The target was 2-aminomuconate deaminase from Enterobacterales.

Target sequence: MTSLKRINYPQLPTPGGPYVHAVRHGDLLYVSGLTAFATEAQGQAAAQQTQAILEQLATIAAEEGTNLKALIKIGVFLTDIAALPAVRPVLFDYFDGALPACSLMAVSALFSPQVSVEIEAIMAL

Starting nanobody, numbered sequentially along the chain: QVQLVESGGGLVQTGDSLRLSCAASGRTDEVSAYGWFRQAPGKERELVAAIGAYSGKTYYADFAKGRFTISRDNAKNMLYLRMSSLKPEDTAVYYCAAMVDGIDYRDEEEYDYWGQGTQVTVSS

The two are predicted to dock like this:
Amino acid sequence: MTSLKRINYPQLPTPGGPYVHAVRHGDLLYVSGLTAFATEAQGQAAAQQTQAILEQLATIAAEEGTNLKALIKIGVFLTDIAALPAVRPVLFDYFDGALPACSLMAVSALFSPQVSVEIEAIMAL
Amino acid sequence: QVQLVESGGGLVQTGDSLRLSCAASGRTDEVSAYGWFRQAPGKERELVAAIGAYSGKTYYADFAKGRFTISRDNAKNMLYLRMSSLKPEDTAVYYCAAMVDGIDYRDEEEYDYWGQGTQVTVSS
């Protein structure tokens, strides 16, 4: 029976609800939806919010001894699909050829009106 | 459309330093990476250095490591290549390039927009 390890990373903003930053099960890490909330990018344009989220993911990966090339799948949630052209080049840049599986969609709202991008992820360890 | 204009080339002596500049304009918000390439007479164009437009992550060809530095001024949409300890074999036309939706920063075929090039000549 493989145990679950529930992890918060002190380098990231404290979770604001009933969740942890990530759960490890076997060789997989399941990362909660990250946002720019409580970062310098909060309330800024979708590109800056996306960059702040990817920096958080990169921090998690480094803490786990890997990098963003270990991303298996991401979910990208936008409050406005018109932001997609601004988000796309940020993702290409940070993934640097190691593209994960991806679902991207627009939703009616996220946690705060100052949050326009949320990204969840599954990462190999 | 992205427009790229290089400047700063010229004739220099072995051992000199030189800084190339590239002004980017147009739809630069769609660019994921920038690169410097060079082409010597009779040779294939080759990567010199590349930089992620948002991440700032850099890649260097082996011949450039320790001698060349790629950098970017996001506010001015300027890309730079500082070259030091120049050698005659660095003589080439240097090109600025931009990638949109590309996968591999080192792959010349992934770059969508190119400047006209600037000549660098390093004499003995």
């Amino acid at each position: 029976m493989t145990s679950l390890k529930r992890i918060n990373y002190p380098q990231l903003p404290t979770p604001g609800g009933p969740y942890v930053h990530a759960v490890r099960h076997g060789d997989l890490l399941y990362v909660s939806g990250l946002t720019a909330f409580a970062t310098e990018a909060q309330g800024q344009a979708a590109a800056q919010q996306t960059q702040a989220i990817l920096e958080q993911l990169a921090t998690i990966a480094a803490e786990e001894g890997t990098n963003l090339k270990a991303l298996i799948k991401i979910g990208v949630f936008l409050t406005d699909i018109a932001a997609l052209p601004a988000v796309r080049p940020v993702l290409f840049d940070y993934f640097d050829g190691a593209l994960p599986a991806c679902s991207l969609m627009a939703v009616s709202a996220l946690f705060s009106p100052q949050v326009s991008v949320e990204i969840e992820a599954i990462m190999a360890l | 459309q992205v427009q790229l204009v290089e400047s700063g080339g010229g004739l220099v002596q072995t051992g000199d330093s030189l800084r190339l500049s590239c002004a980017a304009s147009g739809r630069t918000d769609e660019v994921s990476a920038y690169g410097w390439f060079r082409q010597a007479p009779g040779k294939e164009r080759e990567l010199v250095a590349a930089i992620g437009a948002y991440s700032g992550k850099t890649y260097y060809a082996d011949f450039a490591k320790g001698r060349f530095t790629i950098s970017r001024d996001n506010a001015k949409n300027m890309l730079y290549l500082r070259m030091s300890s120049l050698k005659p074999e660095d003589t080439a036309v240097y090109y600025c390039a931009a990638m949109v939706d590309g996968i591999d920063y080192r792959d010349e075929e992934e770059y969508d927009y190119w400047g006209q090039g600037t000549q660098v000549t390093v004499s003995s």

All structures and binding effects here were predicted rather than measured, and may be mistaken.

Trial 1 changed the binder's serine 55 to threonine and aspartate 101 to lysine, which was predicted to be very damaging. In the parent, Ser55 in CDR2 hydrogen-bonded to target Asp93 and lay against Tyr94, while Asp101 in CDR3 rested on target Phe92. The variant could not be placed reliably, so neither change could be singled out.

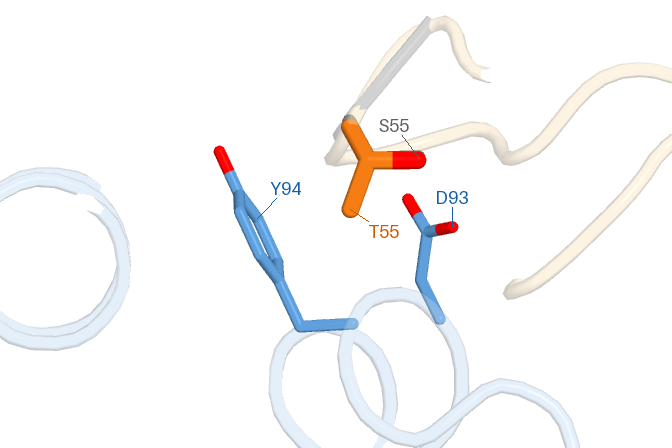
Serine 55 to threonine, overlaid on the parent's pose near target Asp93 and Tyr94, with the old side chain gray, the new one orange and target residues blue. The close-ups each come from a single predicted structure, whose polar contacts are dashed; some don't hold up in repeat predictions, and the text doesn't count them.

In trial 2, alanine 53 to valine and aspartate 107 to tyrosine weakened predicted binding. The binder's Ala53 had made a backbone hydrogen bond to target Asp93, whereas Asp107 had no stable contact. A branched valine might have crowded that bond, but the variant's position was too uncertain to tell.

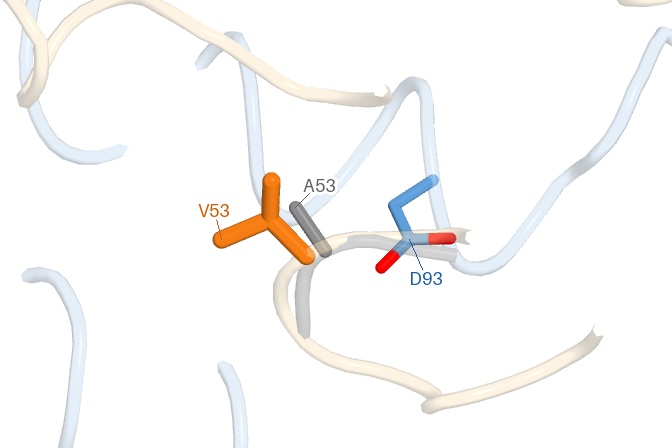
Alanine 53 to valine, beside target Asp93.

Trial 3 changed serine 55 to phenylalanine alone. By the model, this design was far less likely to bind, and no dependable binding arrangement emerged. Phenylalanine lacks the hydroxyl that serine offered target Asp93, and its ring was probably too large for the space beside Tyr94.

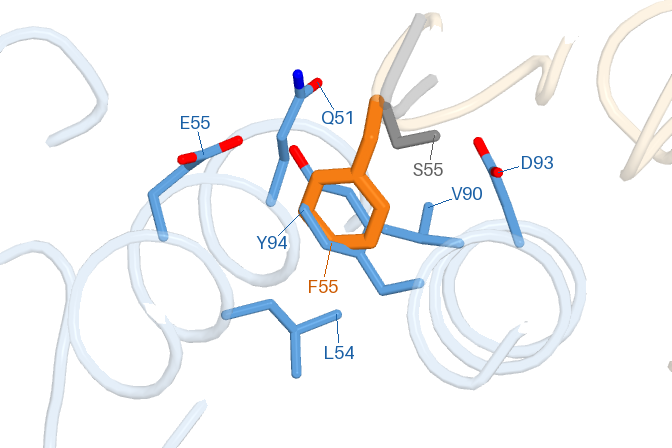
Serine 55 to phenylalanine, overlaid on the parent's pose near target Gln51, Asp93 and Tyr94.

Trial 4 paired aspartate 101 to glutamate with isoleucine 103 to methionine, and ranked higher. Binder Glu101 stayed against target Phe92 and added a salt bridge to Arg88, plausibly because its extra carbon gave the acid enough reach. Met103, like the isoleucine, touched target Gly97 and Leu99 and shared a backbone hydrogen bond with Gly97. The salt bridge was a likely contributor, though neither change was tested alone. Both were carried forward.

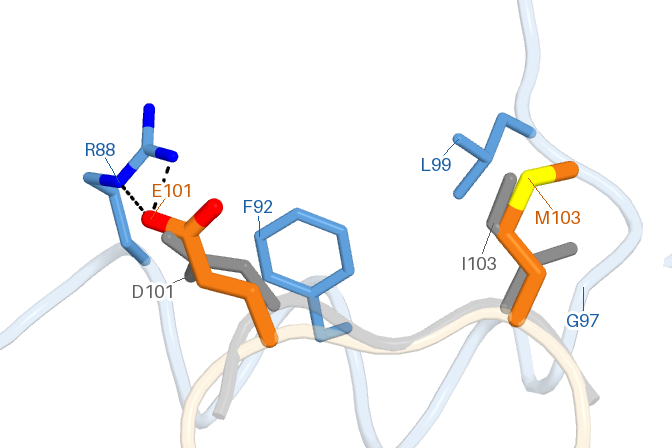
Aspartate 101 to glutamate and isoleucine 103 to methionine, with target Arg88, Phe92, Gly97 and Leu99.

Trial 5 combined serine 55 to threonine with glutamate 101 to serine, and predicted binding was much weaker. The model found no convincing placement. Serine at binder position 101 could not form the salt bridge to target Arg88, and threonine's added methyl may have crowded the contact with Asp93 and Tyr94. Either could have been responsible.

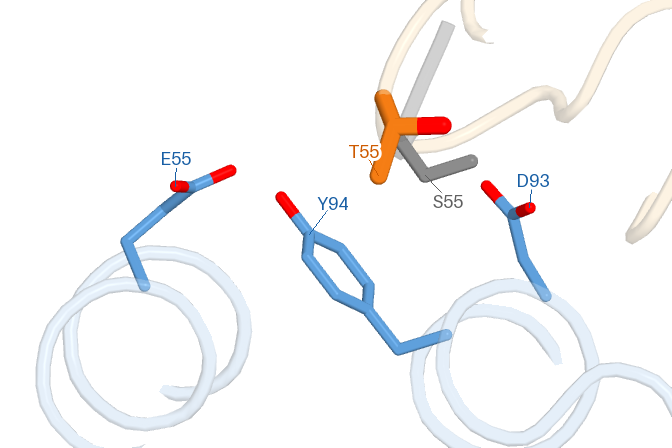
Serine 55 to threonine, overlaid on the parent's pose near target Glu55, Asp93 and Tyr94.

In trial 6, tyrosine 59 to histidine was predicted to be advantageous. The parent's Tyr59, in CDR2, had both hydrogen-bonded to and leaned on target Asp96; the smaller histidine kept only the hydrogen bond. Binder Tyr105 also lost its hydrogen bonds to target Asp93, so the contacts did not explain the gain. This design became the parent.

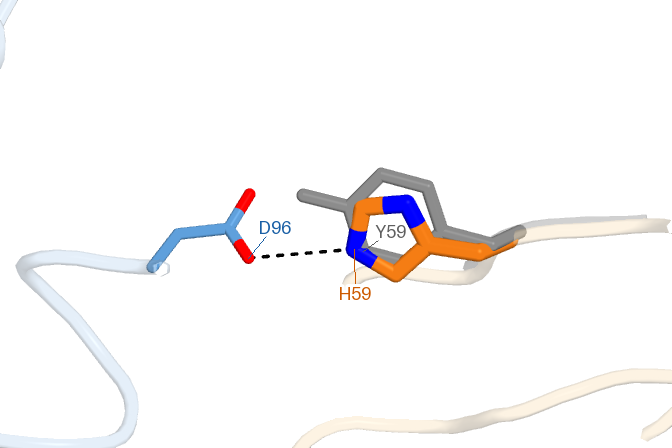
Tyrosine 59 to histidine, beside target Asp96.

Trial 7 changed histidine 59 to asparagine and glutamate 101 to methionine, and ranked lower than the parent. Binder Asn59 no longer held target Asp96. Met101 lay against target Arg88 and Phe92 but, being uncharged, made no salt bridge. Two polar links disappeared together, and either loss may have mattered.

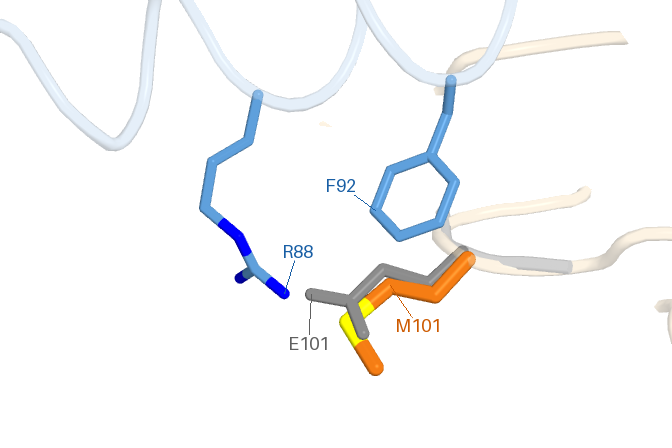
Glutamate 101 to methionine, with target Arg88 and Phe92.

In trial 8, tyrosine 54 to valine made the design far less likely to bind, by the model. The binder's Tyr54 had covered target Pro89, Val90 and Asp93 in a helical stretch, with backbone-mediated hydrogen bonds to Gln51 and Asp93. The variant had no reliable placement, perhaps because valine, although hydrophobic, was too short to replace a broad ring.

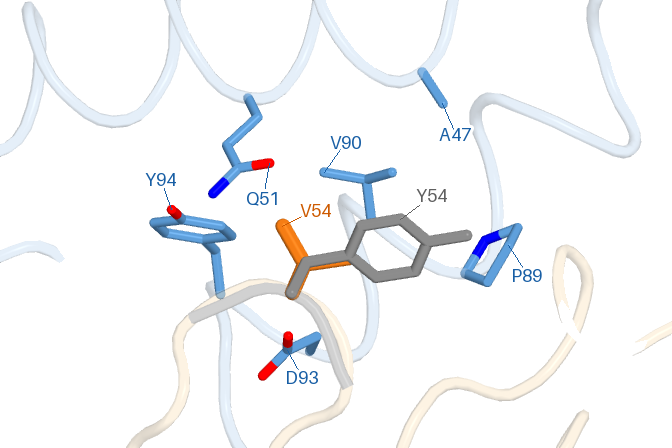
Tyrosine 54 to valine, overlaid on the parent's pose near target Gln51, Pro89, Val90 and Asp93.

Trial 9 made two CDR1 changes, glutamate 30 to serine and serine 32 to leucine, and ranked far lower. Binder Glu30 had only grazed target Pro89, while Ser32 sat against Pro89 and Asp93. Leucine may have been too bulky there, but the complex was too uncertain to separate the changes.

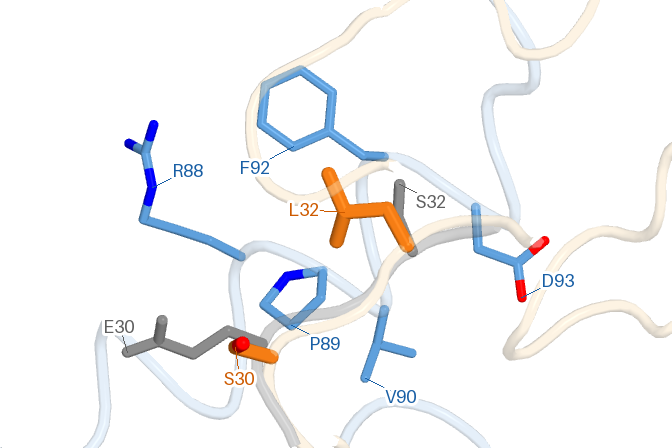
Glutamate 30 to serine and serine 32 to leucine, overlaid on the parent's pose near target Pro89, Phe92 and Asp93.

With glycine 52 to tyrosine and tyrosine 105 to lysine, trial 10 gave weaker predicted binding. Both binder positions had made only marginal contact. Now Tyr52 pressed on target Asp93 and Asp96, and Lys105 formed a salt bridge with Asp96. However, the binder shifted: despite further new contacts, its Ser32 left target Pro89 and Asp93, and its Tyr54 left Pro89. The additions apparently did not make up for that displacement.

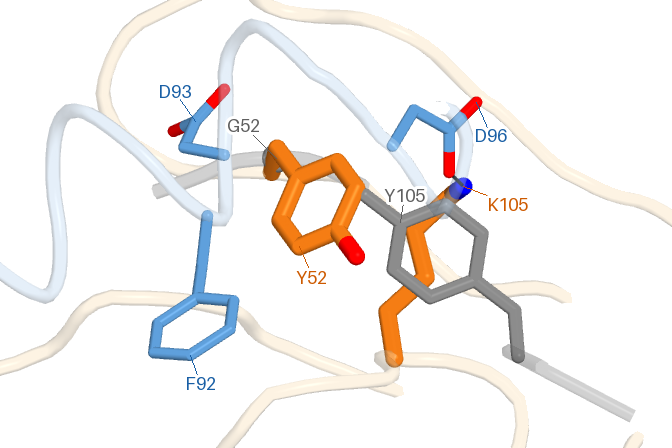
Glycine 52 to tyrosine and tyrosine 105 to lysine, with target Phe92, Asp93 and Asp96.

Trial 11 changed serine 32 to valine, which was predicted to be highly damaging. Binder Val32 kept the contacts with target Pro89 and Asp93 and added Phe92, and binder Tyr105 regained its hydrogen bonds to Asp93. Yet binder Glu101 lost both the Arg88 salt bridge and its contact with Phe92. Extra bulk at position 32 may have disturbed this more valuable interaction.

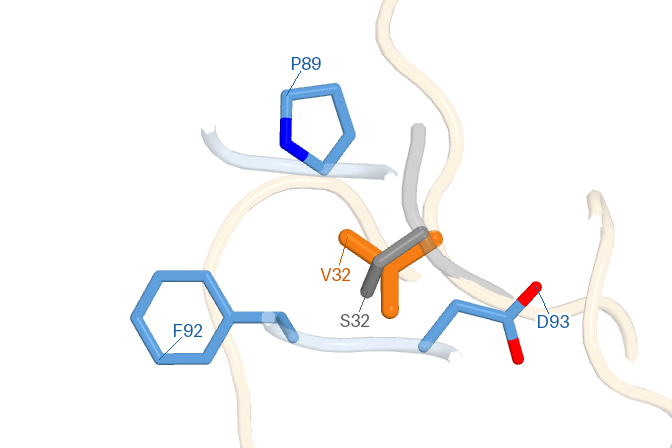
Serine 32 to valine, with target Pro89, Phe92 and Asp93.

Trial 12 changed glycine 52 to asparagine, and predicted binding was much weaker, with no trustworthy placement. The binder's Gly52 had just brushed target Asp93. Since the tyrosine variant had also ranked lower, the loop may have needed glycine's small size or backbone freedom to sit properly.

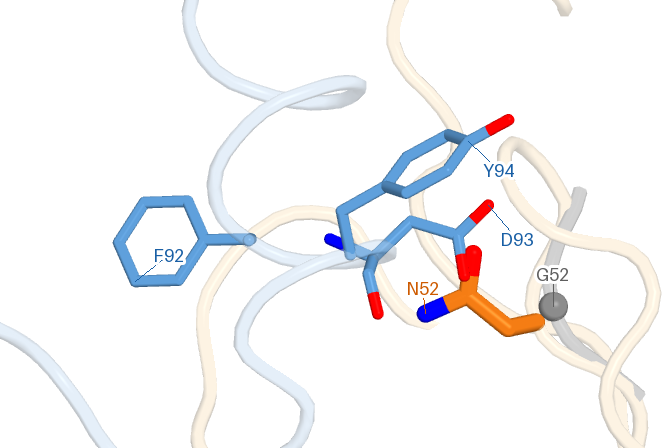
Glycine 52 to asparagine, overlaid on the parent's pose near target Phe92, Asp93 and Tyr94.

Trial 13 joined valine 31 to isoleucine with tyrosine 54 to arginine, and ranked far below the parent. Binder Ile31 grazed target Pro89, as valine had. Arg54 kept the Val90 contact and the backbone hydrogen bond to Asp93, but lost the bond to Gln51 and the packing against Pro89 and Asp93. A flexible, charged chain seemed a poor substitute for the ring, though it was not tested alone.

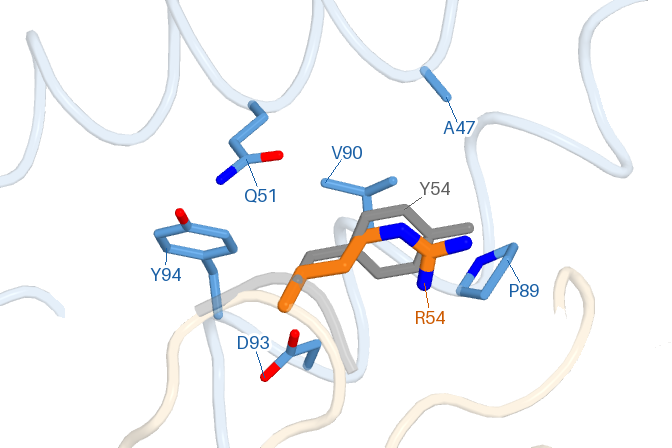
Tyrosine 54 to arginine, with target Gln51, Pro89, Val90 and Asp93.

In trial 14, tyrosine 54 to glutamate left the design much less likely to bind, by the model, and without a credible placement. The change presumably removed the ring's cover of nonpolar target Pro89 and Val90 while bringing a negative charge close to Asp93.

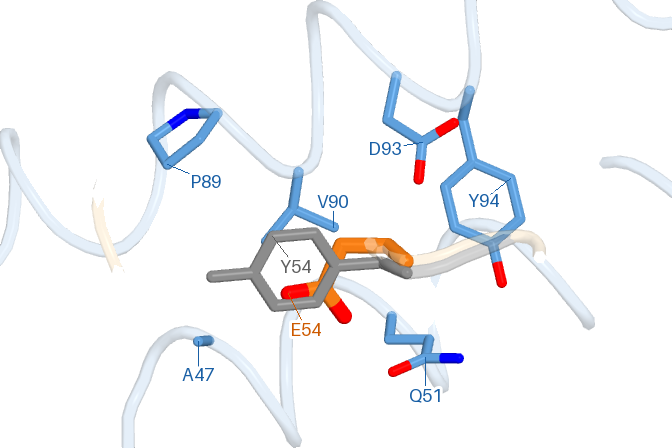
Tyrosine 54 to glutamate, overlaid on the parent's pose near target Pro89, Val90 and Asp93.

Trial 15 changed tyrosine 54 to phenylalanine and glycine 102 to leucine, which was predicted to be strongly advantageous. Binder Phe54 kept all the tyrosine's contacts, suggesting that the hydroxyl was dispensable. In CDR3, Gly102 had hardly reached target Phe92, whereas Leu102 lay against Phe92, Asp93 and Asp96. Binder Ser32 also regained Phe92. Leucine plausibly filled an empty space, but the two changes shared the credit, and both were kept.

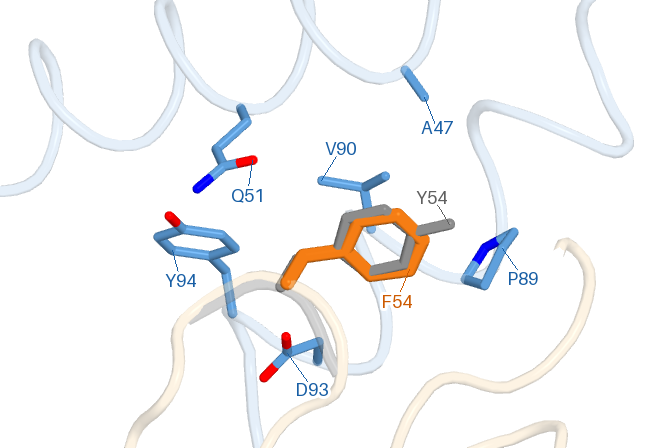
Tyrosine 54 to phenylalanine, with target Gln51, Pro89, Val90 and Asp93.

This design was the best overall and ranked far above the start, with a confidently predicted interface. It carried Phe54, His59, Glu101, Leu102 and Met103.

Final sequence: QVQLVESGGGLVQTGDSLRLSCAASGRTDEVSAYGWFRQAPGKERELVAAIGAFSGKTHYADFAKGRFTISRDNAKNMLYLRMSSLKPEDTAVYYCAAMVELMDYRDEEEYDYWGQGTQVTVSS

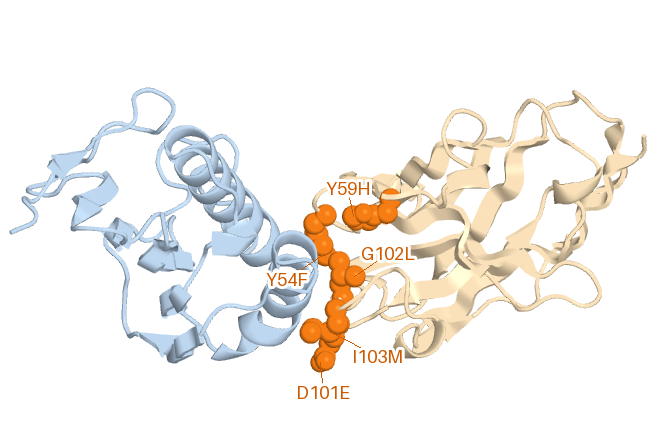
The whole final complex, with the target pale blue, the binder pale orange and the changed side chains as orange spheres.

The predictions favored a binder centered on target Asp93, held by backbone hydrogen bonds from binder positions 53 to 55 and by the Ser55 hydroxyl. They favored an aromatic ring at binder position 54 over target Pro89 and Val90, and small residues around it: Ser32, Gly52, Ala53 and Ser55. Complementary charges flanked this center, with binder Glu101 reaching target Arg88 and binder Lys57, never varied, pairing with Asp96. Hydrophobic CDR3 side chains suited the adjoining surface, with binder Leu102 on target Phe92 and Met103 on Leu99. Histidine was preferred at binder position 59, for reasons that remained unclear.

The predictions argued against enlarging those small residues, putting a short or charged side chain at position 54, or giving up the acid at position 101, although several of these changes were tried only in pairs. New contacts were not favored when they came at the cost of the hold on target Pro89 or Arg88.